The target is nitrogen regulatory protein P-II from Nitrospirota, one of a family of signalling proteins that regulate nitrogen metabolism.

Target sequence: MQMLMIVFRSSLKERVDELLRDCDVRQFTEINEAVGQGQSGPAEGAQFYPGTNTIVLVALDDAHVEKVAQAVQAWCRQVEDHPGWQRPSIRVFAFPCTQIA

Starting minibinder, 80 residues: GILEEFLKKTAEKFKAQGISEEDIEKAAEKARKFLEKGYTEKEIENLKAMAKYNEEKNSIEFYFQFENGDMAEVLFKIKQ

The site combines a charged helix of the target (S11, E14, R15, E18, D22) with a loop carrying H82, G84, W85, Q86 and P88. The binder meets both mainly through three strands. All structures and outcomes here come from computational prediction, with no binding measured. Each variant is built from, and compared with, the best design so far, called the parent.

## Position 71

The first replacement is M to L at position 71, in the binder's third strand. The methionine lies against target V79, W85 and P88, with a backbone hydrogen bond to S11. Predicted affinity improves over the starting design.

Leucine trades V79 for target L12, and binder Y63 gains contact with target W75. The branched side chain may fit this hydrophobic patch better. This variant becomes the parent.

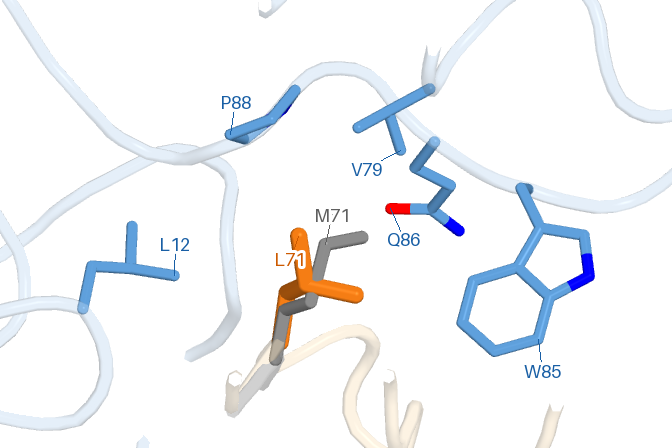
M to L at position 71, with the old side chain gray, the new one orange, and target L12, V79, W85 and P88 blue. Each close-up shows one of several predicted models, with close polar atoms joined by dashes; a bond that most other predictions lack is treated as absent in the text.

## Positions 37 and 73

Two replacements are made: K to R at position 37, in the second helix with no lasting target contact, and E to V at position 73, in the third strand. E73 forms a salt bridge with target R15 and pairs backbones with S11. The predicted outcome for binding is an improvement.

Valine gives up the salt bridge but keeps the pairing and touches target R15 and W75. Binder Y63 gains a hydrogen bond to W75 and leaves V79. A nonpolar, strand-favoring valine is the likelier cause, since R37 stays off the target, though neither was added alone here. Both are carried forward.

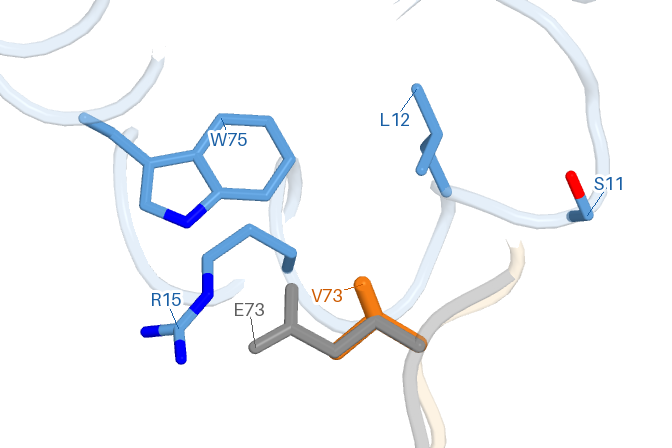
E to V at position 73, with target S11, L12, R15 and W75.

## Positions 63 and 71

This variant has Y to Q at position 63, in the second strand, and L to P at position 71. Y63 hydrogen-bonds to target R15 and W75 and rests on W85, while L71 touches L12, W75, W85 and P88. Compared with the parent, the pair produces about equivalent predicted binding.

Glutamine keeps the W75 bond and W85 contact. Proline leaves both tryptophans but reaches target R9 and S89, so gains and losses may balance. The parent stays.

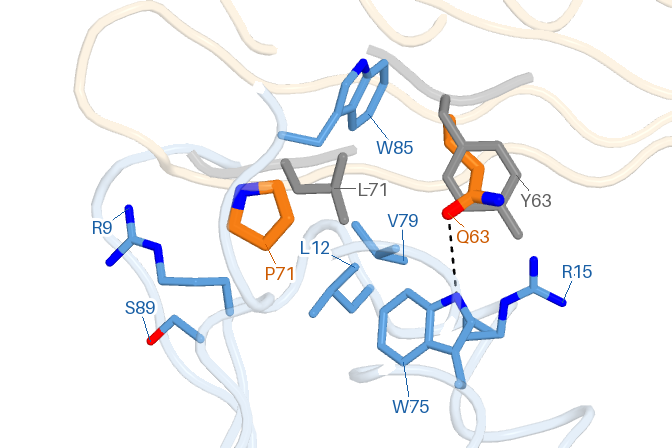
Y to Q at position 63 and L to P at position 71, with target R9, L12, R15, W75 and W85.

## Position 75

L to R at position 75 replaces a third-strand leucine that lies along target E14, R15 and E18. The variant's modelled grip is far looser than before.

Arginine gains a salt bridge to E18 but sits near the like charge of target R21. Target R15 also loses its bonds to binder E61 and Y63. Repulsion and this disruption probably outweigh the new bridge, and leucine stays.

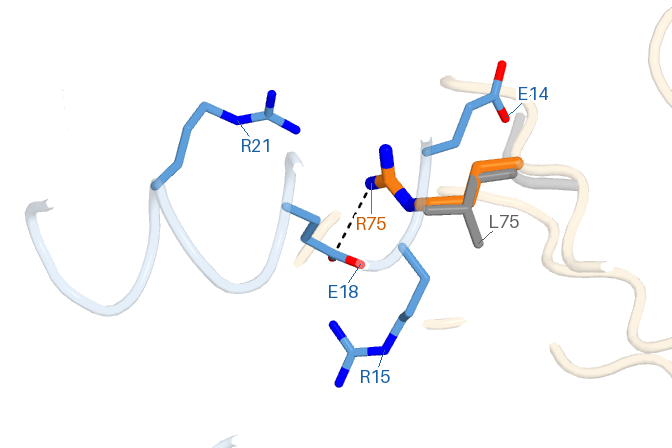
L to R at position 75, with target E14, R15, E18 and R21.

## Positions 71 and 73

L to M at position 71 and V to E at position 73 restore two starting residues. In the parent, both positions touch target W75, and L71 also reaches L12. With these replacements in place, the binder is predicted to bind far more loosely.

The R15 salt bridge returns and E73 hydrogen-bonds to W75, but the L12 contact goes and binder Y63 leaves W75. Nonpolar packing seems worth more here than those polar bonds. Binder R37, still present, is not enough on its own. The parent is kept.

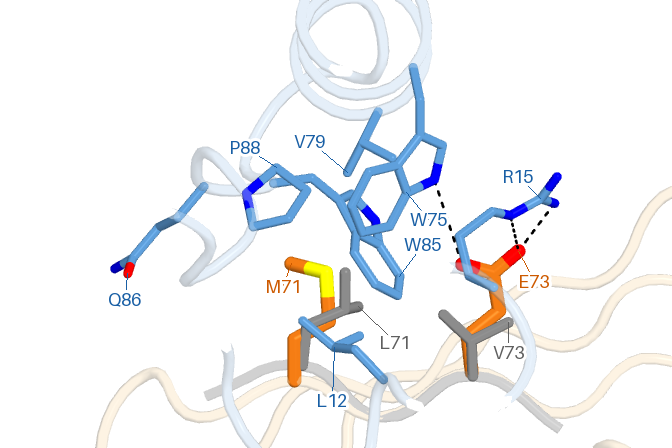
L to M at position 71 and V to E at position 73, with target L12, R15, W75 and W85.

## Positions 50 and 65

M to Q at position 50 comes with Q to N at position 65. M50, in the first strand, rests on target H82 and W85. Q65, in the second, touches W85 and hydrogen-bonds to the backbone of G84 and Q86. Predicted affinity is greatly diminished versus the parent.

Q50 hydrogen-bonds to H82, but N65 makes neither backbone bond, probably because it is one carbon shorter. Binder K48 and Y63 also lose target W85 and W75, respectively. Neither replacement is kept.

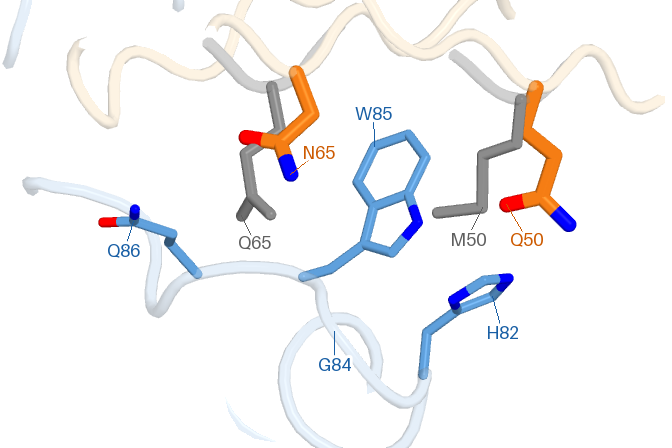
M to Q at position 50 and Q to N at position 65, with target H82, G84, W85 and Q86.

## Positions 34 and 64

The replacements are F to A at position 34 and F to W at position 64. F34, in the second helix, leans on target S11, while F64, in the second strand, only grazes W85. The computed outcome for binding is a steep decline.

Binder A34 and Y39 now touch target F48, and W64 remains marginal. Losing the ring over S11 or crowding the binder's fold could be responsible, but the two cannot be separated. Both are dropped.

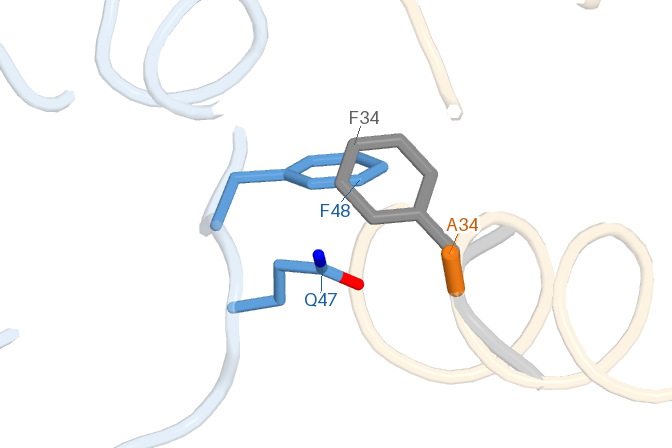
F to A at position 34, with the old binder laid onto the new pose beside target Q47 and F48.

## Positions 65 and 69

Q to N at position 65 is now paired with G to Q at position 69, in the third strand. Q65 bonds to the target loop's backbone, and G69 brushes target Q86. Against the parent, the pair produces looser predicted binding.

N65 again lacks both backbone bonds, and Q69 only skims target R9. The repeated loss suggests that asparagine is too short. The parent stands.

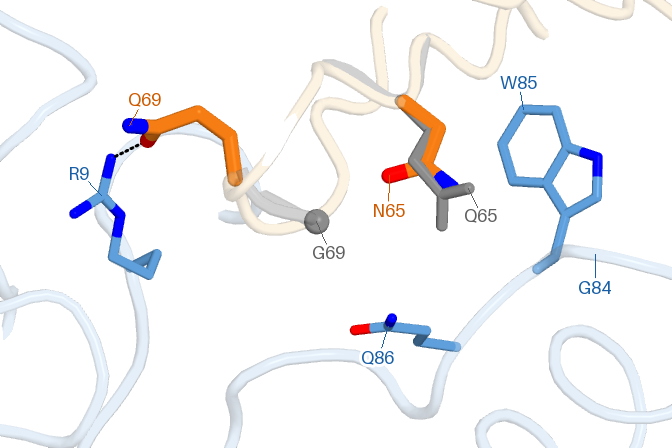
Q to N at position 65 and G to Q at position 69, with target R9, G84, W85 and Q86.

## Arginine at position 65

Q to R at position 65 changes only the glutamine that bridges target G84 and Q86. This variant's expected grip is looser than before.

Arginine keeps the G84 bond and W85 contact but misses Q86, and binder K48 comes off W85. Length alone apparently cannot replace the amide, which both donates and accepts hydrogen bonds. Glutamine stays.

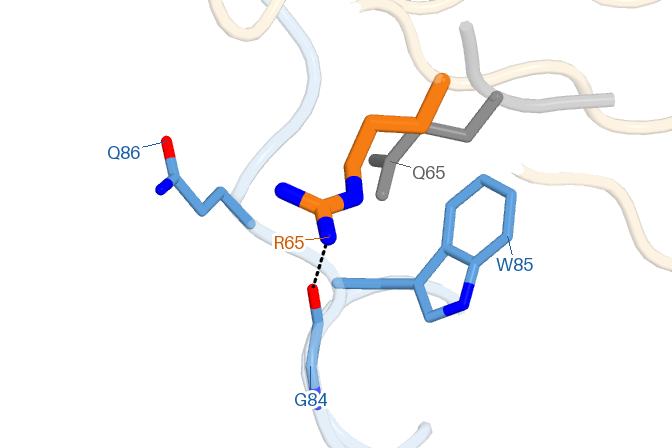
Q to R at position 65, with target G84, W85 and Q86.

## Isoleucine at position 65

Q to I at position 65 puts a nonpolar side chain in place of the same bridging amide. Once it is made, the binder is modelled to hold the target more loosely.

Isoleucine still touches target W85, but its side chain cannot hydrogen-bond to the loop, and the pose shifts. Packing alone seems insufficient here, and the variant is set aside.

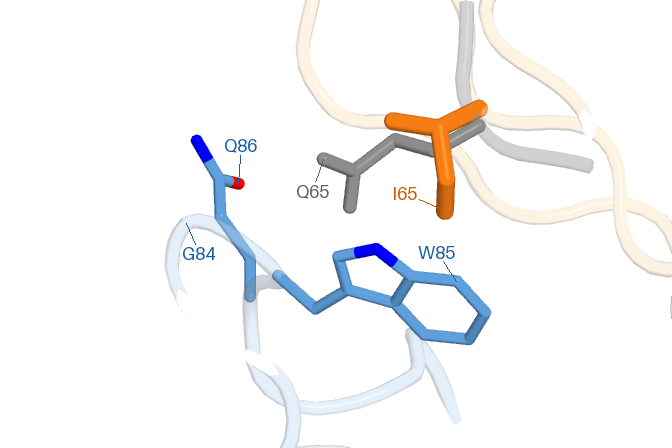
Q to I at position 65, with target G84, W85 and Q86.

## Positions 52 and 77

K to F at position 52 and K to Y at position 77 replace lysines in the first and third strands, neither in steady contact with the target. Predicted affinity improves over the parent.

F52 settles against target H82, and Y77 hydrogen-bonds to target E18 and R21, although binder L71 and V73 lose touch with W75. The rings plausibly extend the interface on both the loop and the helix, and either could supply the gain. This variant becomes the parent.

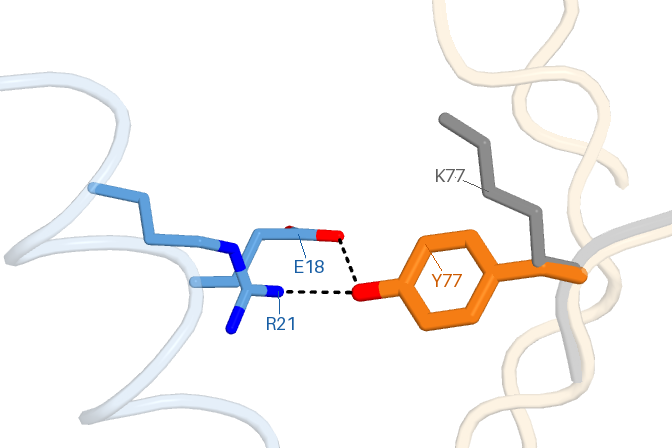
K to Y at position 77, with target E18 and R21.

## Positions 39 and 75

The binder receives Y to T at position 39, a loop residue that grazes target S11, and L to Y at position 75, where leucine lines E14, R15 and E18. The predicted result is a large decline in binding.

Y75 keeps leucine's partners and T39 has no stable contact. However, binder E61 loses its salt bridge to R15, and F52 leaves target H82. The bulkier ring may alter how the binder sits, though T39 could contribute. Neither is retained.

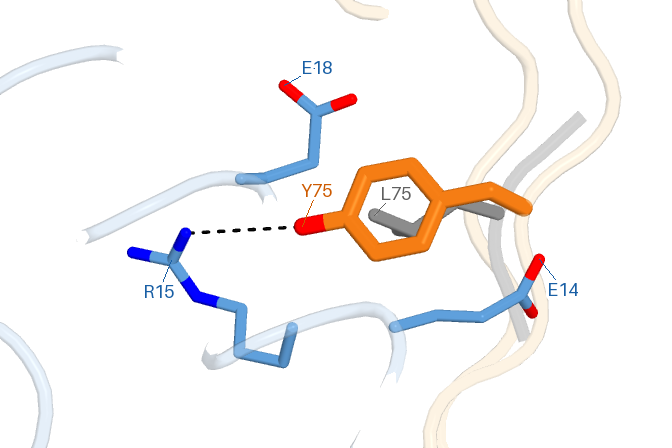
L to Y at position 75, with target E14, R15 and E18.

## Positions 23 and 50

D to N at position 23, in the second helix and not engaging the target, accompanies M to P at position 50, where methionine covers target H82 and W85. Relative to the parent, these produce far looser computed binding.

Proline touches only W85, while binder K48 and F52 lose their hold on the loop. Lacking a backbone NH, proline probably distorts the first strand. The parent is unchanged.

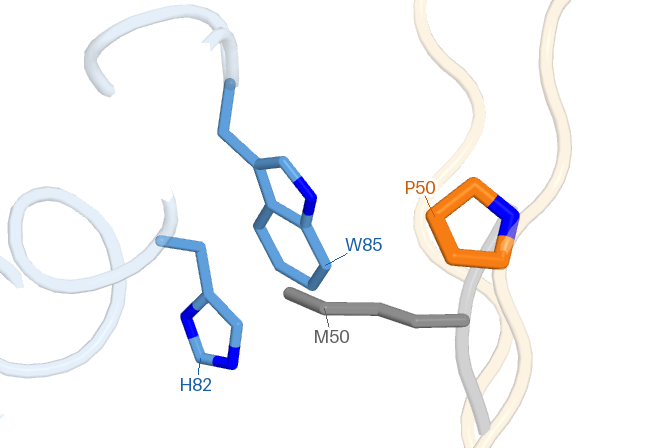
M to P at position 50, with target H82 and W85.

## Positions 47 and 78

L to P at position 47 and I to V at position 78 alter loop residues with no persistent target contact. The variant's predicted grip is looser than before.

Neither new residue engages the target, so the contacts do not explain the result. Both are discarded.

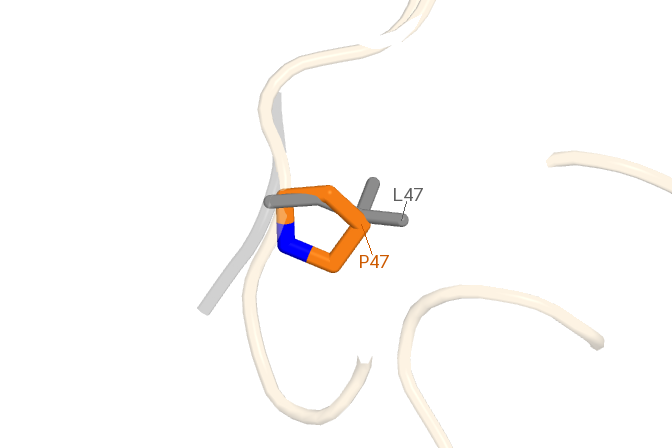
L to P at position 47, with no target residue near enough to draw.

## Positions 48 and 61

This variant combines K to G at position 48 and E to I at position 61. K48, in the first strand, bonds to the target's G84 backbone and lies on W85. E61, in the second, forms a salt bridge with target R15 near the like charge of E18. With both in place, the binder is expected to bind far more loosely.

The prediction finds no reliable pose, so new contacts cannot be described. Removing an anchor from each side of the site may be the cause, but their shares are unknown. The parent stays.

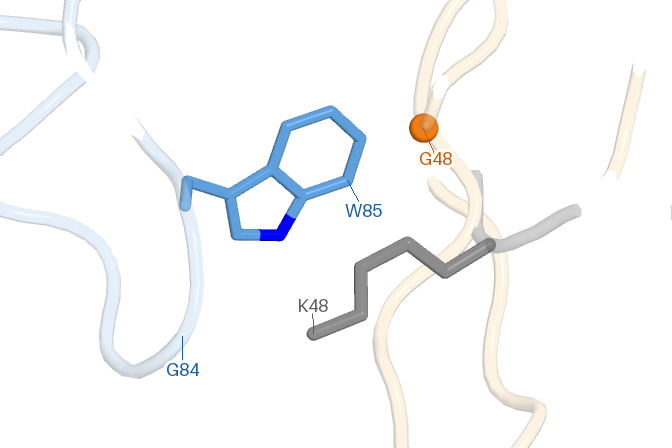
K to G at position 48, with the variant laid onto the parent's pose beside target G84 and W85.

## Positions 45 and 65

E to D at position 45, in the third helix without steady target contact, joins Q to K at position 65, the link to target G84 and Q86. Predicted affinity is diminished versus the parent.

D45 stays unengaged. Like arginine, lysine bonds to G84 but not Q86, and binder K48 loses both its loop contacts, which again points to position 65. Neither is kept.

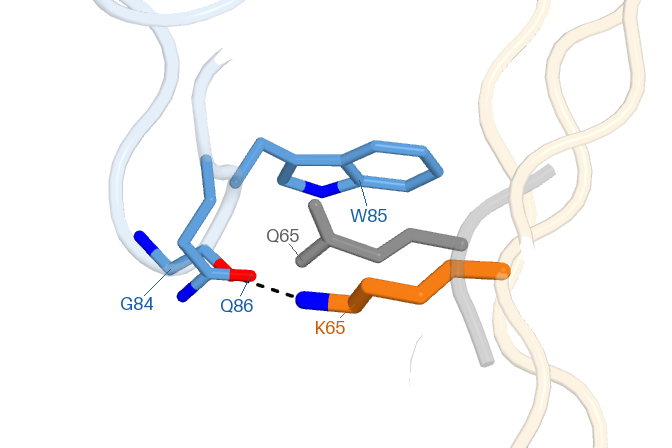
Q to K at position 65, with target G84, W85 and Q86.

## Asparagine at position 71

The replacement is L to N at position 71, where leucine touches target L12, W85 and P88. The modelled outcome for binding is essentially no change.

Asparagine leaves W85 but hydrogen-bonds to the backbone and side chain of target S89, which may offset the lost packing. Leucine remains in the parent.

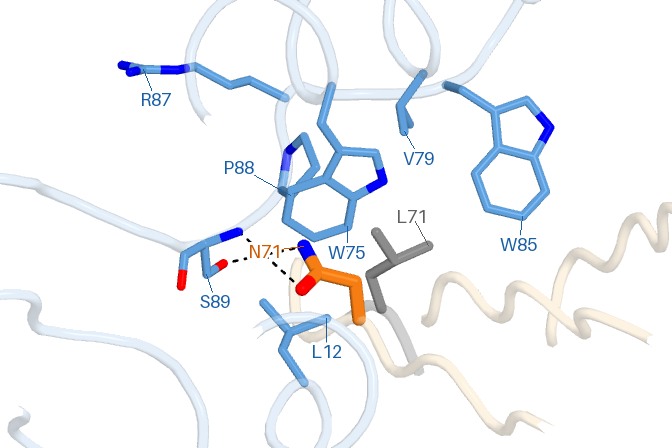
L to N at position 71, with target L12, W85, P88 and S89.

## Positions 50 and 54

M to P at position 50 is paired with N to L at position 54, also in the first strand. M50 touches target H82 and W85, while N54 has no regular partner. Compared with the parent, they produce far looser predicted binding.

L54 adds no contact. Position 50 and binder F52 again lose H82, and K48 releases G84 and W85, although F52 now touches W85. The recurring pattern implicates proline, and neither replacement is kept.

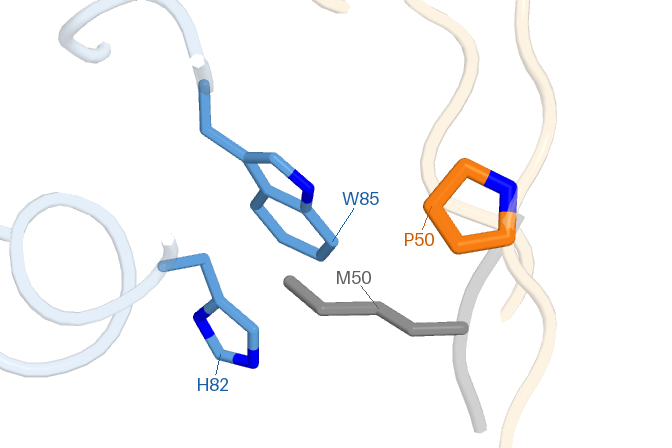
M to P at position 50, beside target H82 and W85.

## What the predictions favor

The best design carries K to R at position 37, K to F at position 52, M to L at position 71, E to V at position 73 and K to Y at position 77. It is predicted to bind far better than the starting design, with a confidently modelled interface.

Final sequence: GILEEFLKKTAEKFKAQGISEEDIEKAAEKARKFLERGYTEKEIENLKAMAFYNEEKNSIEFYFQFENGDLAVVLFYIKQ

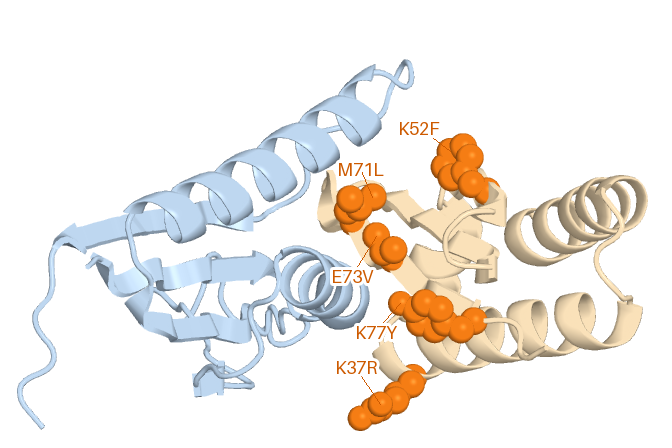
The final complex, with the target pale blue, the binder pale orange, and side chains that differ from the start as orange spheres.

Against the target's W85 loop, the predictions favor binder K48, M50 and Q65, with an aromatic ring at position 52. Glutamine appears specifically suited to position 65: every replacement tried loses the bond to target Q86 and weakens predicted binding.

Along the target's charged helix, they favor a small nonpolar residue at binder position 73 and leucine at 75, with E61 and Y63 bonding to target R15. Tyrosine at 77, tested only together with F52, adds bonds to target E18 and R21. Position 71 is more tolerant. Leucine is preferred to methionine, and the asparagine and proline variants, which also reach target L12, roughly match their parents.

The predictions argue against proline at position 50, arginine or tyrosine at 75, glutamate at 73, and removing the side chains of F34 or K48. Apart from arginine at 75, these cautions rest on paired replacements.